# Shaping a helical minibinder for a two-component regulatory protein

A protein surface that mixes hydrophobic side chains with charged ones poses a chemical problem: a partner must cover the greasy parts without stranding polar groups away from water. A 65-residue minibinder faced such a surface on its target, a bacterial two-component system regulatory protein.

Target sequence: MQREPFDPPVMSTERSILLVEDNPADLDLTLRAFRRRHLLNPLLVARDGQEALDFIPRWSAGEPLPLVVLLDLKLPKVPGLEVLRTFKANPLTRPVPVVVLTTSDEDADIESAYSLGANSYILKPVDFDKFTQVASQIELYWCALNKPARQ

Starting binder: SESAEEFFRELERLKRDLEEGKMSDQELINEIFRLANEFAKENPEFAEFFEETAFDILFYVARRR

Predicted complex (target, then binder):
Amino acid sequence: MQREPFDPPVMSTERSILLVEDNPADLDLTLRAFRRRHLLNPLLVARDGQEALDFIPRWSAGEPLPLVVLLDLKLPKVPGLEVLRTFKANPLTRPVPVVVLTTSDEDADIESAYSLGANSYILKPVDFDKFTQVASQIELYWCALNKPARQ
Amino acid sequence: SESAEEFFRELERLKRDLEEGKMSDQELINEIFRLANEFAKENPEFAEFFEETAFDILFYVARRR
């Protein structure tokens, strides 16, 4: 029965998206929206700030880094701004984009996130379903520009 | 509008850099979100459009593999 050490990890975390979110309702909405968009990427979930930081030893040991982190600032245990600070202070994780998702529109939180290196700050609730209508236009535009010259 | 035209000109530059092999997928995602945030701050009435565009490009990049 010991096939585990020899099995290639079919579901490796290459090109993963890390979602750091403690609210079960927001988590469920986000996961369902991603599923509707037919994402094949591994969706990694951290339910609090400590779980987010616990990925760092895994990445240091060779697990692939995520393409992007979607980070809620209001987290139990380790606050989201501390997670952001830790990711951006570590040379391994610093290149990973962090998009902050929050219910806070306080200028101090927004400025703190940007000063710590957040790439974007998006207010909740995020209506990922709305992206479907606009997305088809942008996707066609981006595909046309990104496609190799073929004829 | 003029701001949307500027945004798309920046996207075309990034796309050209990607096609020329100057950019990784993570670098592209970094730049797309930085750009969207910059334009959203300058044009708050269109912030949702810039944010949606960044997510659409993220999902496009994510699905290519």

All structures and outcomes here were computed, so they are plausible predictions that have not been checked by measurement.

## Where helices 2 and 3 meet the target

The first change, E52->V, fell in binder helix 3. The starting design could not be placed reliably on the target, so the glutamate's partners were unknown. The predicted binding outcome, compared with the start, was a gain. V52 packed against target F131, suggesting that a small hydrophobic group suited this aromatic neighbor better than a charge did. This variant became the best design so far.

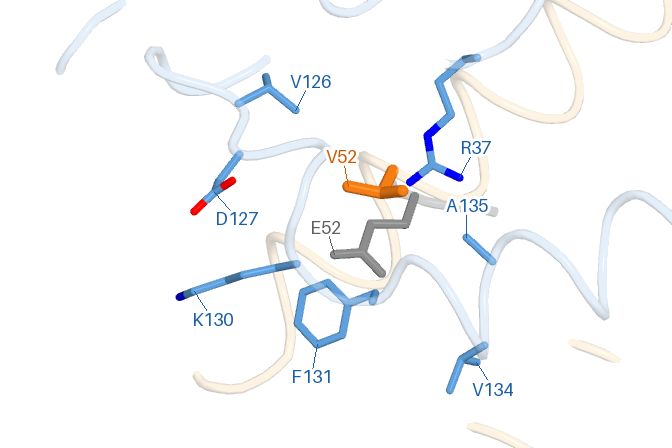
E52->V near target F131 and V134, with the old side chain gray, the new one orange and target residues blue. These views use one predicted model apiece and draw its polar contacts as dashes; some don't hold up in repeat predictions, and the text doesn't count them.

Q26->H + N30->S altered helix 2. Q26 had hydrogen-bonded to the backbone of target P66 and touched target L67 and P97, while N30 met target P97 and N119. The variant was expected to bind more tightly, and both changes were kept. H26 preserved the glutamine's contacts and added target P95 and V96, and S30 retained a hydrogen bond to target N119. The flat ring may have covered this loop better, though the pair left the credit unassigned.

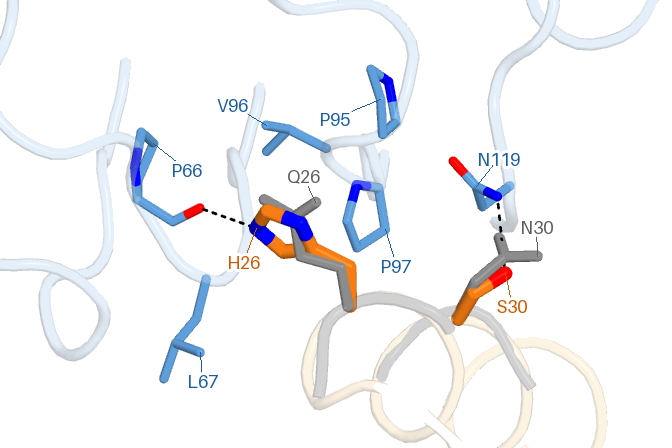
Q26->H + N30->S beside target P66, L67, P95, V96, P97 and N119.

In E19->R + K41->R + Y60->A, the old residues had respectively grazed target L145, leaned on target Y121, and covered target W142, C143 and N146. With these changes, the binder was modelled to bind more avidly, and all three were carried forward. R19 still only grazed, R41 had no lasting partner, and A60 kept just target W142. These sparser contacts did not explain the gain.

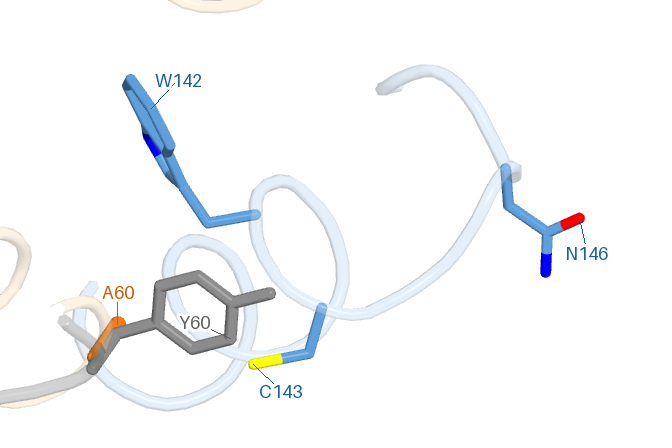
Y60->A with target W142, C143 and N146.

F33->L + R34->L + F49->N replaced two rings, F33 on target V99 and I122 and F49 on target F131 and V134, plus an arginine that brushed target N119. The computed outcome, against the best design so far, was a large loss. The binder shifted, L33 moved to target N119 and S120, and N49 lost target F131. Reduced hydrophobic coverage was a likely cause, but no single change could be blamed.

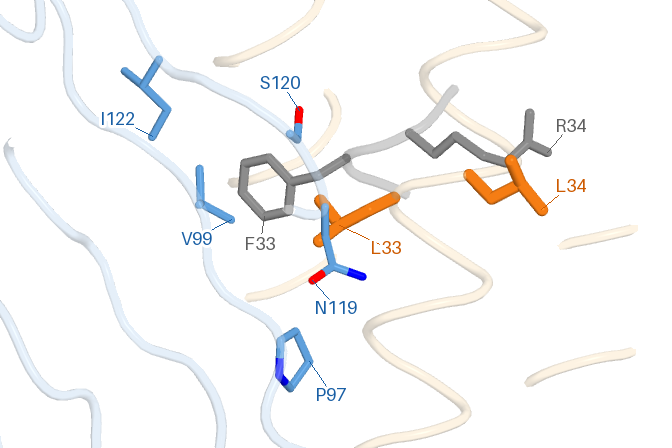
F33->L + R34->L near target V99, N119, S120 and I122.

A60->D put an acid where alanine had touched target W142. This variant was predicted to bind less tightly. D60 hydrogen-bonded to that tryptophan, but binder K15 lost its hold on target Y141. The new bond probably did not repay the cost of drawing a carboxylate partly out of water.

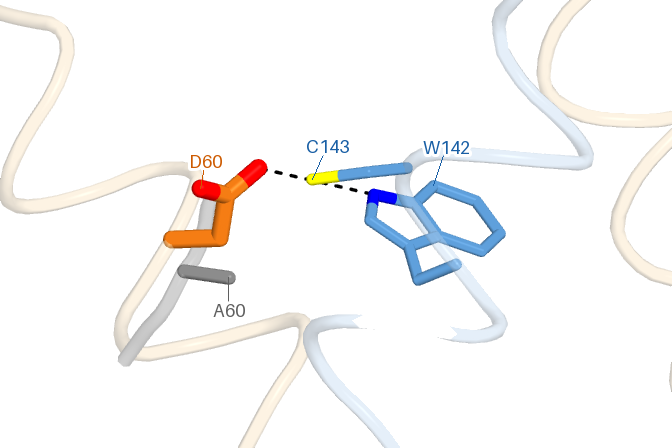
A60->D beside target W142 and C143.

## Along helix 2

H26->Q restored glutamine where histidine had contacted target L65, P66, L67, P95, V96 and P97. With it, the binder was expected to bind far less avidly. Q26 kept the backbone hydrogen bond to target P66 but lost target L65 and P95. This reversal isolated position 26 and suggested that the ring's broader packing was what histidine had added.

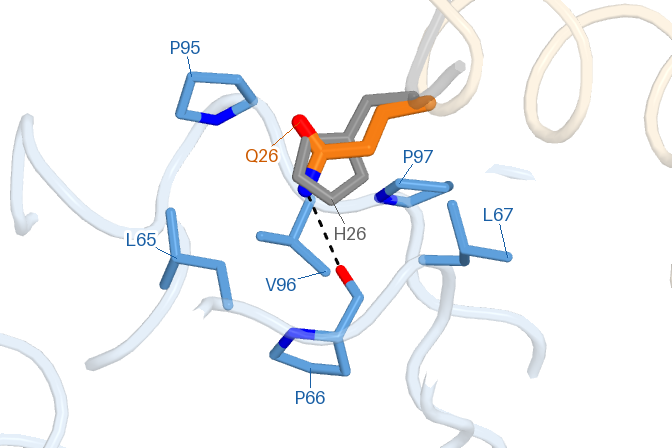
H26->Q among target L65, P66, L67, P95, V96 and P97.

N37->G removed a side chain that had hydrogen-bonded to target Y114 and the backbone of target Y121. The predicted outcome was a gain, making this the best design so far. G37 only skimmed target S120, while binder R41 took up a hydrogen bond to target Y114. Glycine usually destabilizes a helix, but here it may have made room for a better fit.

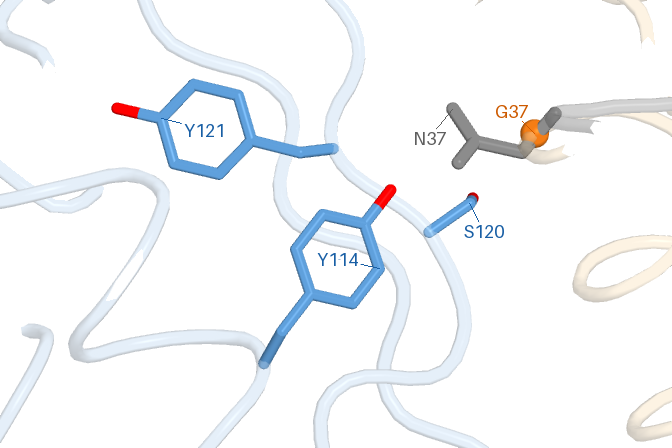
N37->G facing target Y114, S120 and Y121.

## The middle of helix 3 and its neighbors

E51->H + D56->E changed a glutamate resting on target I122 and an aspartate that formed a salt bridge with target R37 and touched target A135 and I138. The variant was computed to bind about as well as the best design so far and was not adopted. Both new residues kept those contacts, so the bridge apparently tolerated a longer acid.

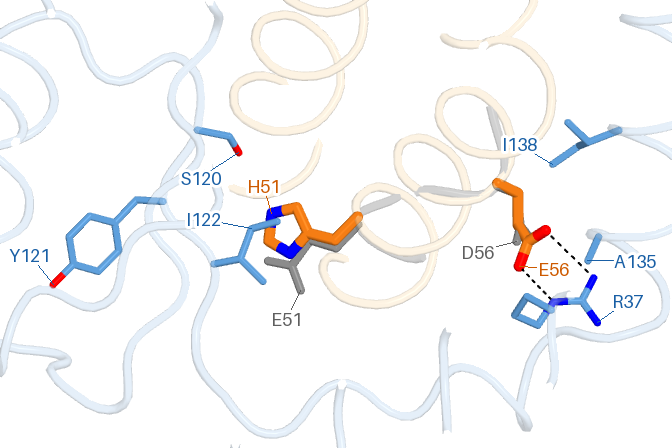
E51->H + D56->E with target R37, I122, A135 and I138.

F55->Y added a hydroxyl to a ring nestled among target F34, L70, I122 and F128. With tyrosine, the binder was predicted to bind less avidly. Y55 kept all four partners, so the likely cost was burying a polar group among side chains that could not hydrogen-bond to it.

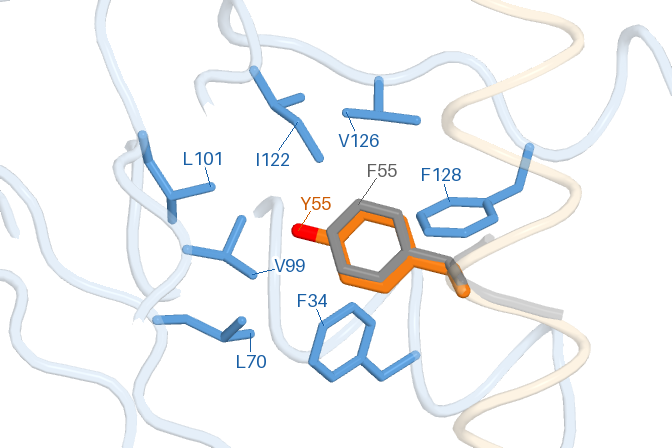
F55->Y among target F34, L70, I122 and F128.

F49->L + E51->H + D56->E repeated the pair facing target I122 and R37 and also replaced the ring on target F131 and V134. The modelled binding outcome was a wash, and the variant was set aside. L49 touched both of the ring's partners, as asparagine had not, suggesting that hydrophobic character mattered more here than aromaticity.

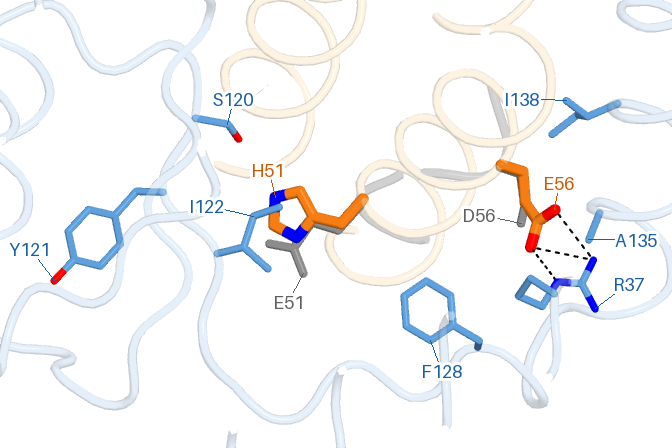
E51->H + D56->E near target R37, I122, F128 and I138.

F55->W enlarged the ring in the pocket formed by target F34, L70, I122 and F128. This variant was expected to bind far less tightly. W55 additionally reached target L101 and P125, but binder H26, L28 and E48 each lost a contact. The bulky indole may have wedged the surfaces apart elsewhere.

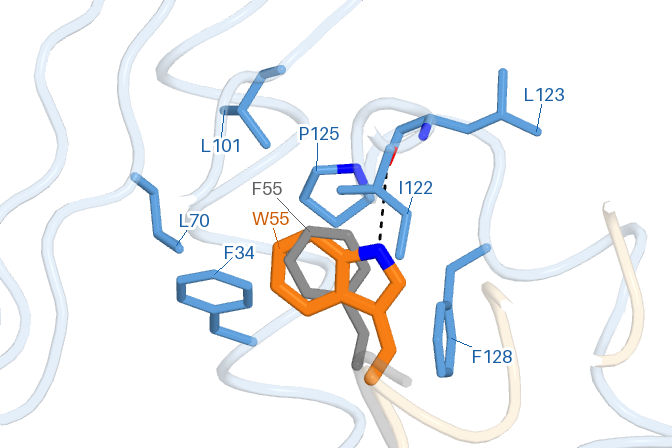
F55->W with target F34, L70, L101, I122, P125 and F128.

L11->W + L28->A + I29->V involved helices 1 and 2. L11 had brushed target W142, L28 had packed against it, and I29 had lain on target L67, V68 and P97. With these changes, the binder was computed to bind much less avidly. W11 and V29 kept their predecessors' contacts, but A28 and binder I57 both lost target W142. Uncovering that tryptophan was a plausible cause, although W11 might also have strained the binder's fold.

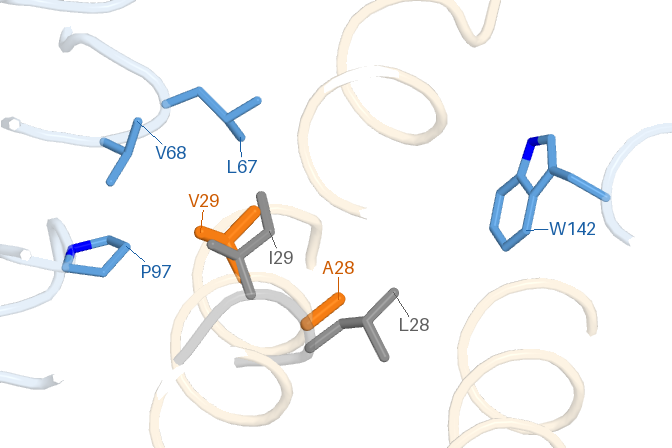
L28->A + I29->V beside target L67, V68, P97 and W142.

R34->S + E51->H replaced residues that had grazed target N119 and rested on target I122, respectively. The predicted outcome was neither gain nor loss, and the changes were dropped. H51 kept its partner, and S34 hydrogen-bonded to the side chain and backbone of target N119. Those bonds perhaps merely replaced bonds to water.

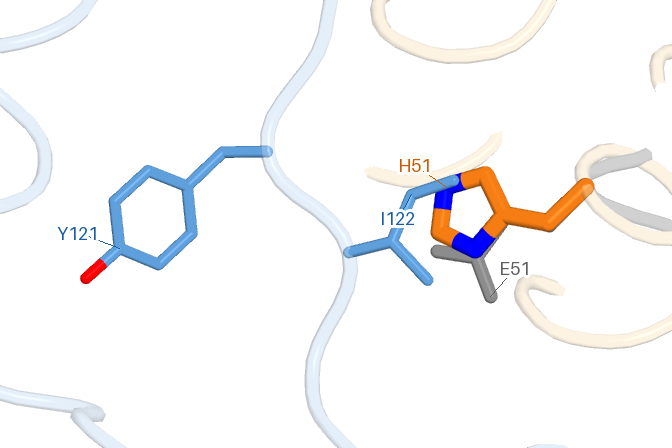
E51->H beside target Y121 and I122.

F55->V shrank the residue lying among target F34, L70, I122 and F128. The variant was modelled to bind less tightly than the best design so far. V55 reached only target F128, probably leaving the pocket underfilled. Phenylalanine had thus outperformed a smaller, a larger and a more polar replacement.

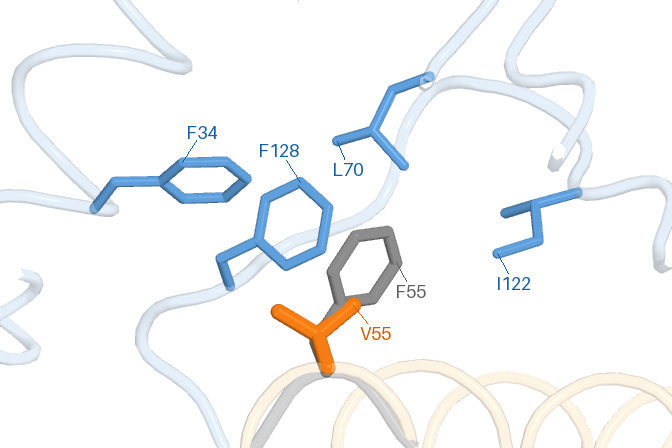
F55->V among target F34, L70, I122 and F128.

I57->V trimmed a side chain that touched target W142. With valine, the binder was expected to bind much as before, and isoleucine stayed. V57 still met target W142 and also touched target I138, so the missing carbon seemed dispensable.

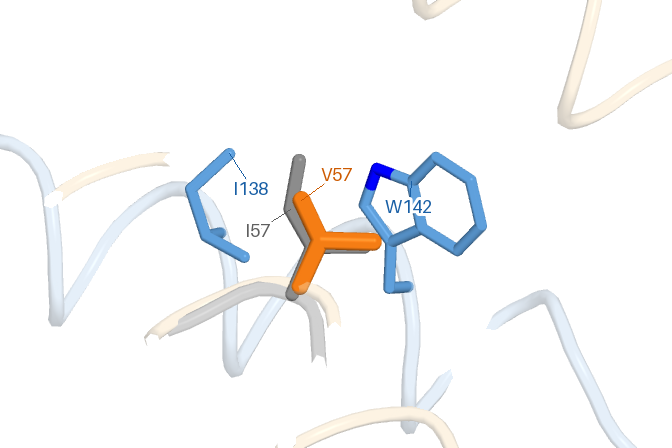
I57->V with target I138 and W142.

## Helix 1 and the C-terminal region

In F8->A + S30->P + R64->K, F8 had lightly touched target V134, and S30 had skimmed target P95, P97 and N119. R64 had lain against target N146, with its backbone hydrogen-bonded to target R15. The computed outcome was a large loss. P30 packed against target P97, but K64 and binder D25 lost their bonds to target R15, and binder H26 lost its bond to target P66. Proline, which cannot donate a backbone hydrogen bond, may have distorted helix 2, though it was not tried alone.

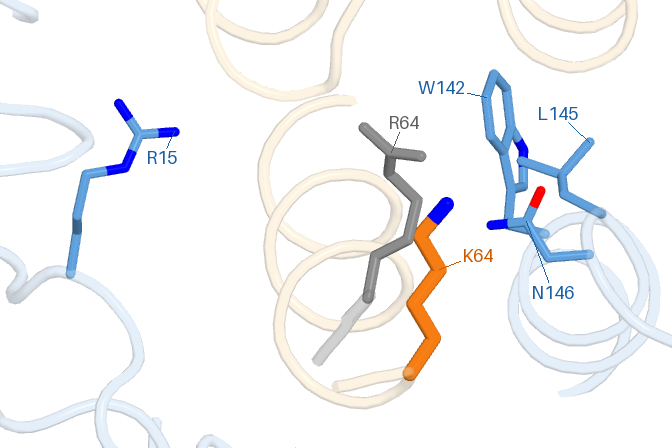
R64->K near target R15, W142, L145 and N146.

F8->H changed only the ring that brushed target V134. The variant was predicted to bind about as well as the best design so far and was not kept. H8 had no lasting partner, suggesting that this position contributed little to the interface.

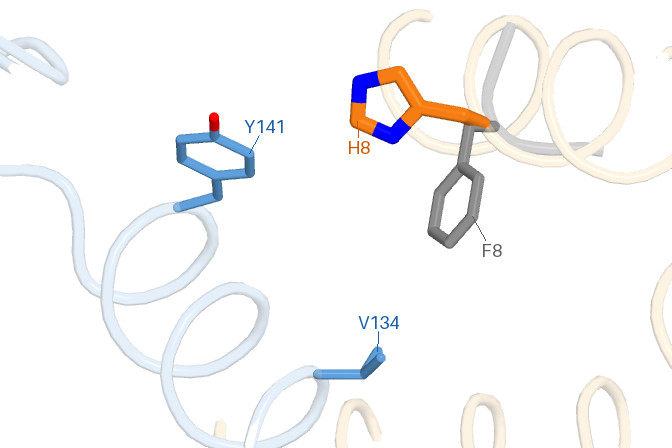
F8->H near target V134 and Y141.

L58->M replaced a leucine resting on target I17 and V68. With methionine, the binder was expected to bind just as before, and leucine stayed. M58 held the same partners, as seemed reasonable for a hydrophobic side chain of similar size.

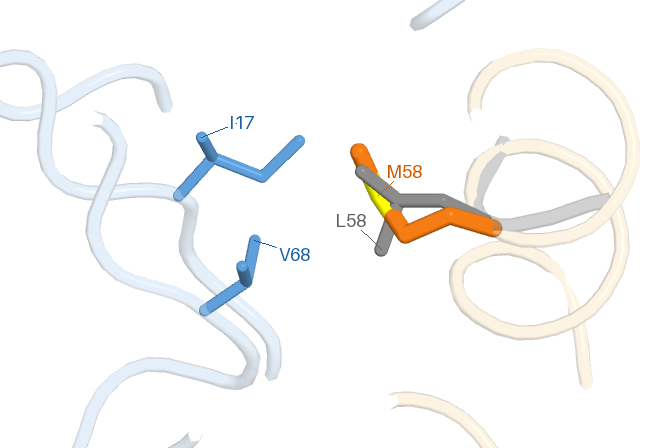
L58->M beside target I17 and V68.

## The interface as a whole

The best design overall carried E19->R + Q26->H + N30->S + N37->G + K41->R + E52->V + Y60->A. It had a confidently modelled interface and was predicted to bind far better than the start.

Final binder: SESAEEFFRELERLKRDLREGKMSDHELISEIFRLAGEFARENPEFAEFFEVTAFDILFAVARRR

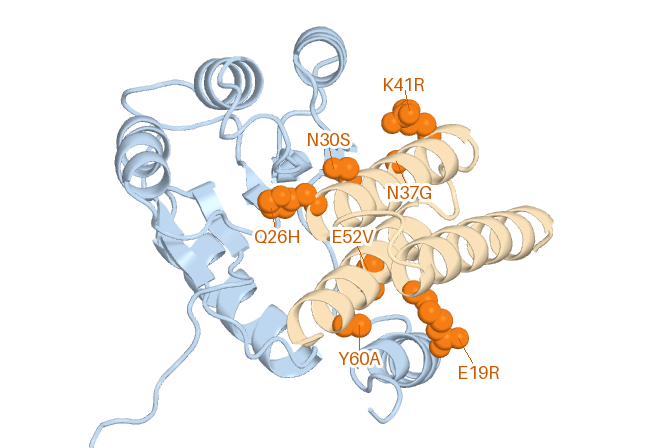
The final complex, with the target pale blue, the binder pale orange and side chains that differ from the start as orange spheres.

The predictions favored a closely fitted hydrophobic face on helix 3, with phenylalanine at binder position 55 and valine at 52 against target F131. Positions 49, 57 and 58 accepted other hydrophobic residues. On helix 2, they favored histidine at 26 over glutamine and glycine at 37 over asparagine. Binder L28, I29 and F33 also looked worth preserving, though they were changed only in groups.

Around this core, binder D25, E48, D56 and R63 formed modelled salt bridges with target R15, K130, R37 and E139, respectively, and either acid served at 56. The predictions argued against acids at 52 and 60, against a hydroxyl or a change of size at 55, and, less certainly, against proline within helix 2 or trimming the hydrophobic residues on its face.